# Editing a minibinder against SdhE

The target is FAD assembly factor SdhE from Hyphomicrobium: MSDELEVRRRRALWRAGHRGTKELDILVGRFADARLAGMSLDDLEGFERFLKATEPEIQHWLLGPEGGAAGTEFADVVDEIRRFHGLA

The starting design is a 76-residue minibinder: SRFRRQVARLLRKLRRRNRRAERKLRRLLREARGERGEIRAVLRFFDESLGEISGDPAIGREITELLDVIVEASQQ

Backbone model:
Amino acid sequence: MSDELEVRRRRALWRAGHRGTKELDILVGRFADARLAGMSLDDLEGFERFLKATEPEIQHWLLGPEGGAAGTEFADVVDEIRRFHGLA
Amino acid sequence: SRFRRQVARLLRKLRRRNRRAERKLRRLLREARGERGEIRAVLRFFDESLGEISGDPAIGREITELLDVIVEASQQ
Repeated sequence: MSDELEVRRRRALWRAGHRGTKELDILVGRFADARLAGMSLDDLEGFERFLKATEPEIQHWLLGPEGGAAGTEFADVVDEIRRFHGLA
Repeated sequence: SRFRRQVARLLRKLRRRNRRAERKLRRLLREARGERGEIRAVLRFFDESLGEISGDPAIGREITELLDVIVEASQQ
């Protein structure tokens, strides 16, 4: 149903911006603000799974050493978020 | 229904924390026809009011739960 995709994007945007710390709210939330509308269904499904990761995991991947998400399904989305914020 | 139960929980929190937002959601729900209409009313309420209410963690938790319920309803 076409309404499903719209509501899923809304939920993803809400969750991205409400991680519980100012840093993660900004890193994940601002990326979602900029990119969610352009995601394919497959990209959205991957992003939804990423949003289920724990706050310590996301913090490690985004603020820790480069390559922290290597070998996981999240390596590409983590790289995208890091590049969006200039964190390389 | 689970949807209506979650709406009632949100309304109860809003009554205690943001009476203006509570009245707005109730007004939108009064105009609705059936549960699908009520879902559209809630989504419209979010479009218009989310920035006003999202800073309250108790309200935020109810929004999270309600969005889950709405997604589940949209998949059936």

The site is a target helix running from acidic Asp3, Glu4 and Glu6, past Val7, to Arg8, Arg10, Arg11, Trp14 and Arg15, with His18 in a loop beyond. The binder faces it with its third and fourth helices. Below, residues numbered up to 18 are the target's, and higher numbers are the binder's. All structures and binding changes are computed predictions, not observations.

## Design 1

Problem: How well does the binder hold with histidine in place of Ile63, phenylalanine in place of Leu67 and leucine in place of Ile70?

Solution: Far less well, the prediction says. The original fourth-helix residues cover target Val7, Arg11 and Trp14. The variant finds no reliable placement, so its contacts cannot tell us why.

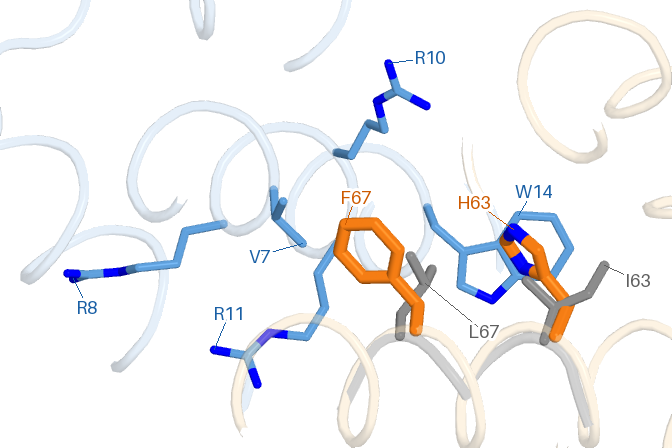
Phe67 and His63, laid onto the earlier pose near Arg11 and Trp14, with old side chains gray, new ones orange and target residues blue. In every panel, a dashed line is a polar contact in that particular model; the description keeps to bonds found in a majority of the models.

## Design 2

Problem: Could leucine in place of both Val69 and Ile70 boost affinity?

Solution: No, predicted binding stays level. Position 69 has no lasting target contact either way, and Leu70 only grazes Val7, which isoleucine rests against. The starting design remains the running best.

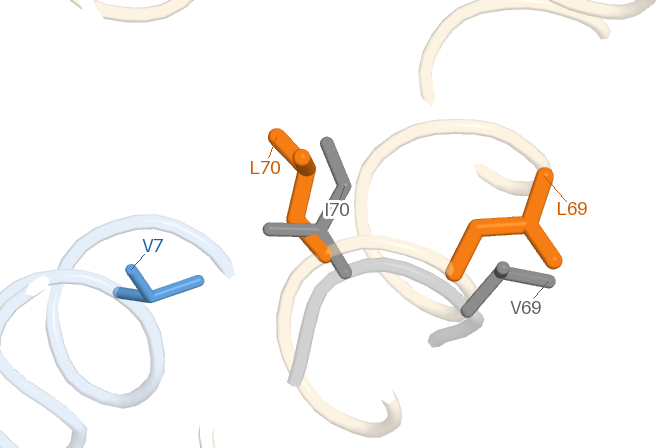
Leu69 and Leu70, with target Val7.

## Design 3

Problem: How do leucine in place of Ile70 and lysine in place of Gln75 affect recognition?

Solution: Predicted recognition improves, making this the running best. Lys75 loses glutamine's hydrogen bond to Glu4 but stays against it, where positive charge plausibly helps. Leu70 again just brushes Val7. Elsewhere, Asp3 gains a salt bridge with Arg36 and contact with Ser74, while Leu43 loses a backbone hydrogen bond to Arg10.

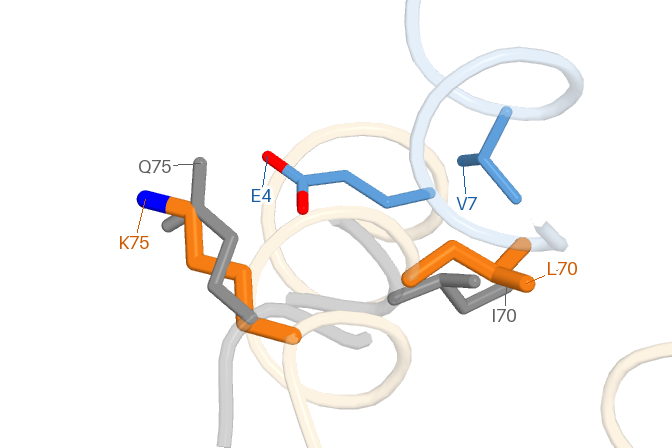
Lys75 and Leu70, with target Glu4 and Val7.

## Design 4

Problem: With isoleucine in place of Arg36 and asparagine in place of Arg40, how well does it bind?

Solution: Probably much less well, and its pose is uncertain. Both third-helix arginines form salt bridges with Asp3, so removing them together may leave that end unanchored.

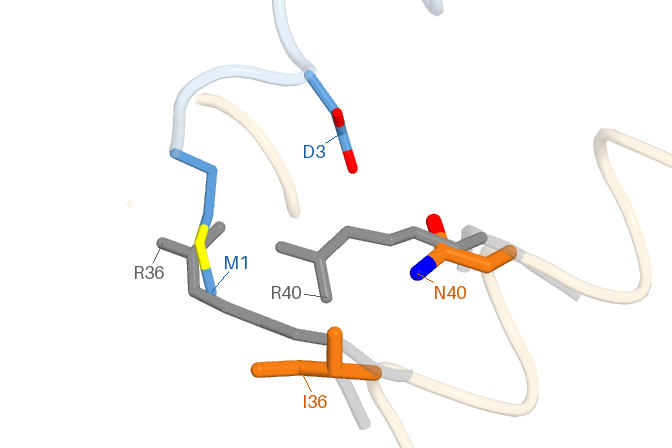
Ile36 and Asn40, with target Met1 and Asp3.

## Design 5

Problem: Could phenylalanine in place of both Ser54 and Leu67 strengthen binding?

Solution: No, it likely weakens it. Phe54 keeps serine's contact with Trp14 and reaches His18, while Phe67 meets Arg10, Arg11 and Trp14 as leucine does. These contacts do not explain the decline.

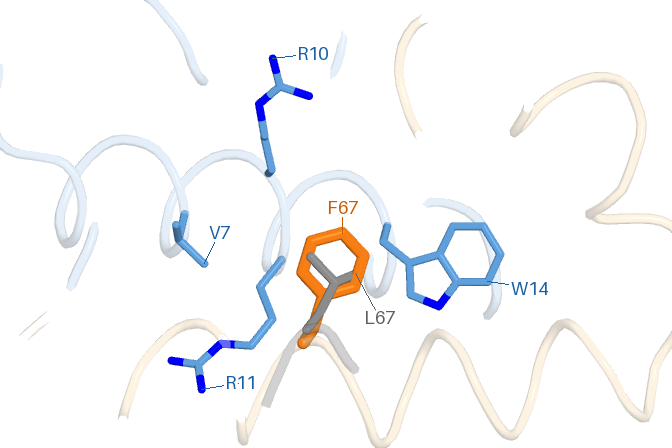
Phe67, with target Arg10, Arg11 and Trp14.

## Design 6

Problem: What does tyrosine in place of Leu67 do to recognition?

Solution: Predicted recognition suffers. Tyrosine touches the same Arg10, Arg11 and Trp14, but the binder sits differently, perhaps because this version of the interface cannot easily accommodate the ring.

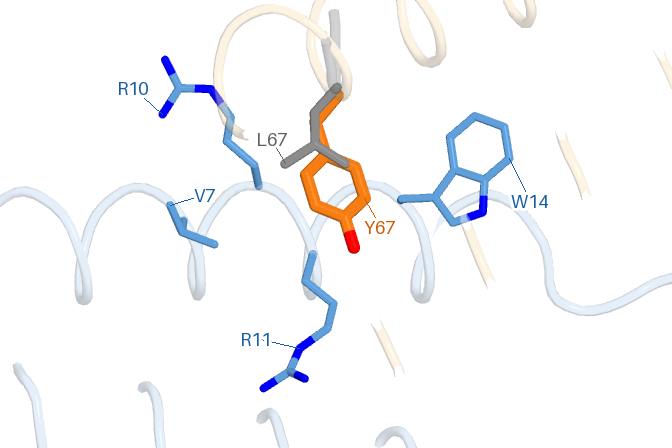
Tyr67 near target Arg10, Arg11 and Trp14, with the old binder laid onto the new pose.

## Design 7

Problem: With aspartate in place of Thr64, how well does the binder hold?

Solution: Probably better, and it becomes the running best. Threonine hydrogen-bonds to Trp14. Aspartate instead rests against that ring and engages Arg15 through a salt bridge and a backbone hydrogen bond. An acid seems well matched to this positive end of the site.

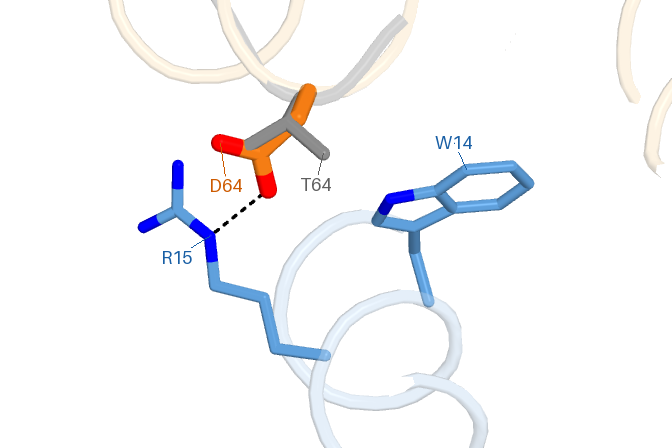
Asp64, with target Trp14 and Arg15.

## Design 8

Problem: Could tyrosine in place of Leu67, methionine in place of Leu70 and leucine in place of Ser74 boost affinity?

Solution: Yes, binding likely strengthens, and all three edits join the running best. Tyr67 and Met70 keep their predecessors' partners, while Leu74 adds hydrophobic Val7 to serine's Asp3 and Glu4. Leu43 regains its backbone hydrogen bond to Arg10 and leaves Glu6, and Asp47 no longer sits near Glu6's like charge. Tyrosine alone fares poorly in design 6, so its surroundings appear to matter.

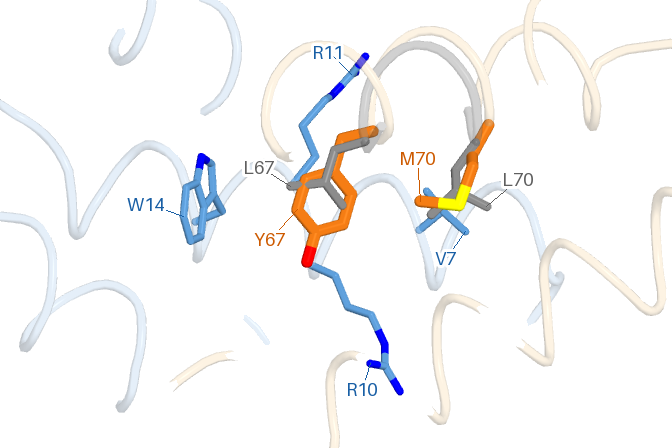
Tyr67 and Met70, with target Val7, Arg10, Arg11 and Trp14.

## Design 9

Problem: How do phenylalanine in place of Ile63 and histidine in place of Tyr67 affect recognition?

Solution: Predicted recognition suffers badly, and no dependable pose emerges. Both original residues lie against Trp14. As in design 1, changing the pair may spoil the fit around that ring.

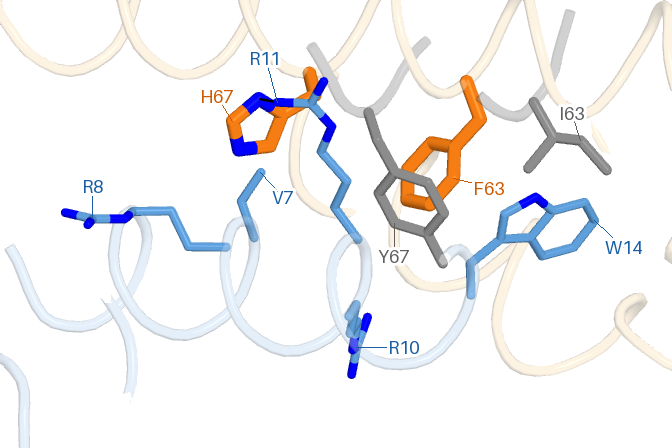
Phe63 and His67, with target Arg10, Arg11 and Trp14.

## Design 10

Problem: With tyrosine in place of Leu43, methionine in place of Leu50 and leucine in place of Lys75, how well does it bind?

Solution: Probably far less well. Tyr43, on the third helix, still touches Val7 and Arg10 and adds Glu6, but loses the backbone hydrogen bond. Met50 stays on Trp14, and Leu75 offers Glu4 no opposite charge. The lost bond and charge could both contribute.

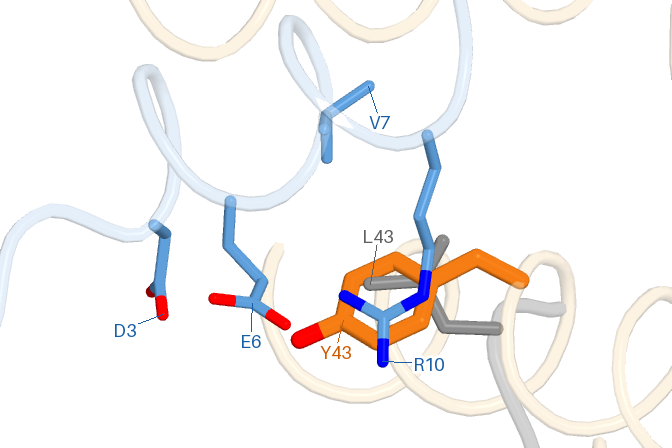
Tyr43, with target Glu6, Val7 and Arg10.

## Design 11

Problem: Could glutamine in place of Arg36 strengthen binding?

Solution: No, binding likely stays level, and the running best keeps arginine. Glutamine trades the Asp3 salt bridge for a glancing contact. Arg40 remains, and one arginine may be enough here.

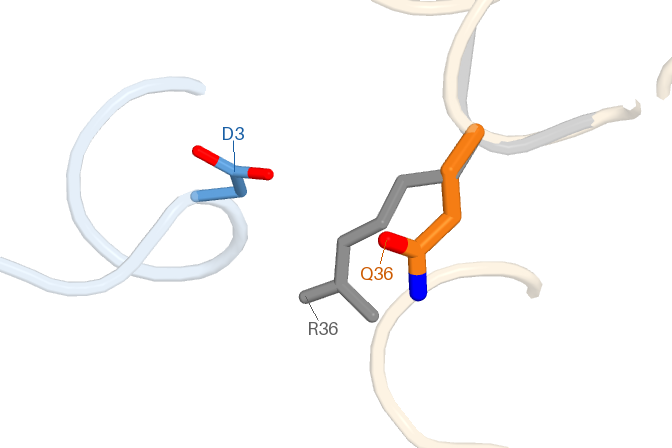
Gln36, with target Asp3.

## Design 12

Problem: What do methionine in place of Val71 and isoleucine in place of Leu74 do to recognition?

Solution: Predicted recognition declines. Met71 adds Glu4 to valine's Val7 and Arg8, and Ile74 keeps leucine's partners. No partner is lost, so the cause is unclear, though side-chain shape may matter.

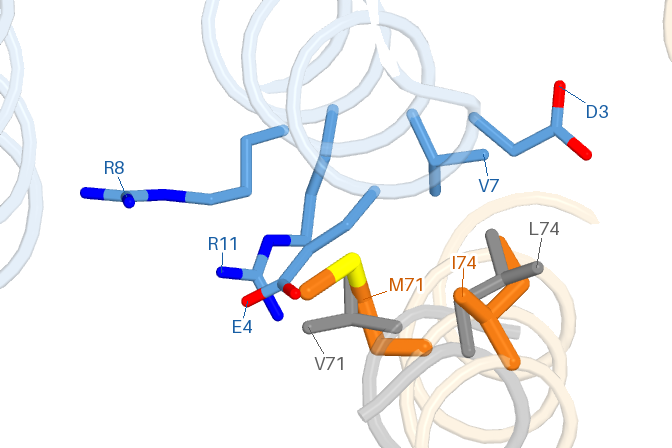
Met71 and Ile74, with target Glu4, Val7 and Arg8.

## Design 13

Problem: With asparagine in place of Leu74, how well does the binder hold?

Solution: Probably less well. Asparagine stays beside Asp3 and Glu4 but loses Val7. Although Val71 picks up Arg11, this single edit suggests that leucine's hydrophobic contact is worth keeping.

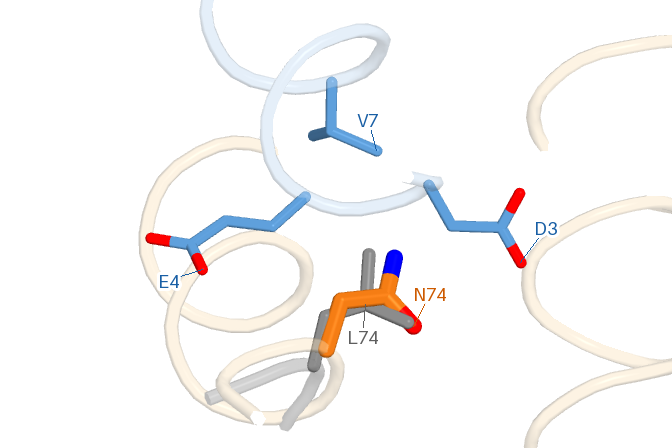
Asn74, with target Asp3, Glu4 and Val7.

## Design 14

Problem: Could methionine in place of Tyr67, glutamine in place of Asp68 and lysine in place of Leu74 boost affinity?

Solution: No, predicted binding falls sharply, leaving no trustworthy pose. The edits remove the ring against Trp14, the acid bridging Arg11 and Arg15, and the leucine on Val7. Their separate costs are unknown.

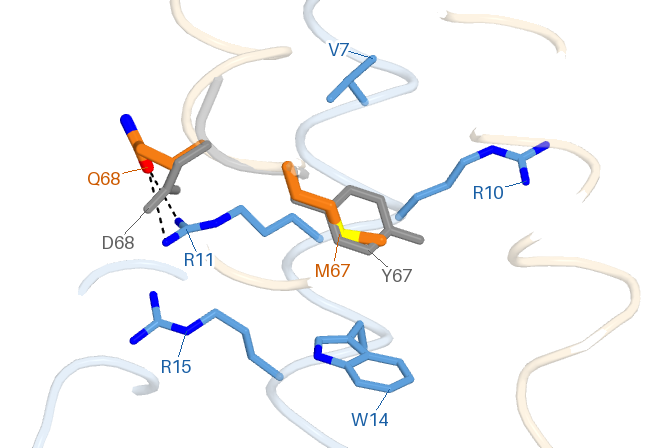
Met67 and Gln68, with target Arg11, Trp14 and Arg15.

## Design 15

Problem: How do asparagine in place of Arg36, histidine in place of Arg40 and tryptophan in place of Val71 affect recognition?

Solution: Predicted recognition worsens. Both salt bridges to Asp3 go, although His40 hydrogen-bonds to it. Bulky Trp71 keeps Arg8 and reaches Glu4 and Arg11 but leaves Val7, and Lys75 loses Glu4. Lost charge, crowding or both may be responsible.

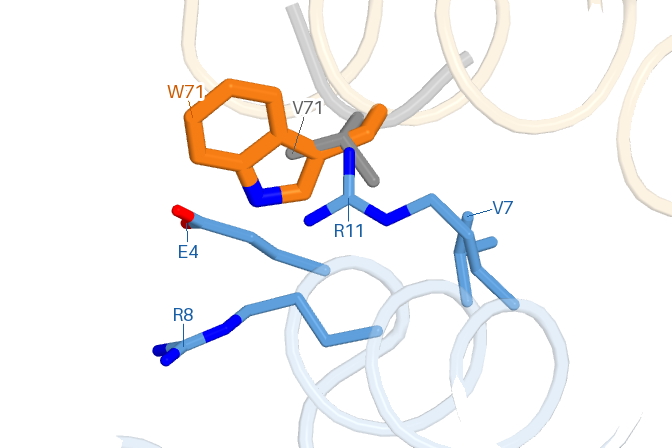
Trp71, with target Glu4, Val7, Arg8 and Arg11.

## Design 16

Problem: With tryptophan in place of Asp68 and glutamate in place of Lys75, how well does it bind?

Solution: Probably much less well. Trp68 leans on Arg11 but cannot replace aspartate's salt bridges to Arg11 and Arg15. Glu75 sets a negative charge beside Glu4. Charge matching appears to suffer at both ends.

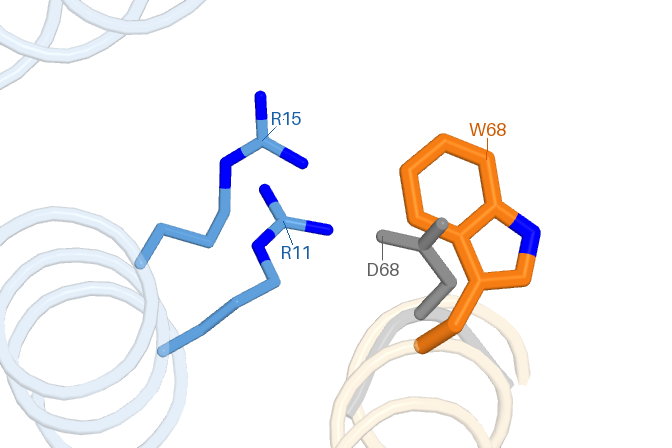
Trp68, with target Arg11 and Arg15.

## What SdhE wants from a binder

The overall best is design 8, which carries Asp64, Tyr67, Met70, Leu74 and Lys75. It has a confidently modelled interface and is predicted to bind far better than the starting design.

Its sequence is: SRFRRQVARLLRKLRRRNRRAERKLRRLLREARGERGEIRAVLRFFDESLGEISGDPAIGREIDELYDVMVEALKQ

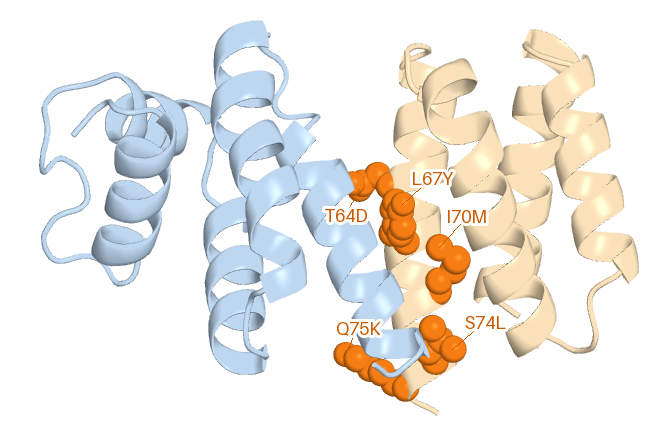
The final complex, with the target pale blue, the binder pale orange and side chains that differ from the start as orange spheres.

The predictions favor a binder that mirrors the target helix's charges. Acids at binder positions 47, 64 and 68 meet target Arg10, Arg11 and Arg15. At the other end, Arg36 and Arg40 meet Asp3, and Lys75 lies against Glu4. Arg36 appears dispensable while Arg40 remains.

Between the charges, the predictions favor close, mostly hydrophobic packing. Leu43, Met70, Val71 and Leu74 surround target Val7, while Leu50, Ser54, Ile63 and Tyr67 gather around Trp14. Tyr67 is part of an improvement only alongside its edited neighbours.

They disfavor asparagine at 74. From combined edits, and so less certainly, they also argue against losing both arginines or Asp68, putting an acid at 75, placing rings at 43, 54 or 63, and enlarging Val71. Touching more target residues does not by itself improve predicted binding.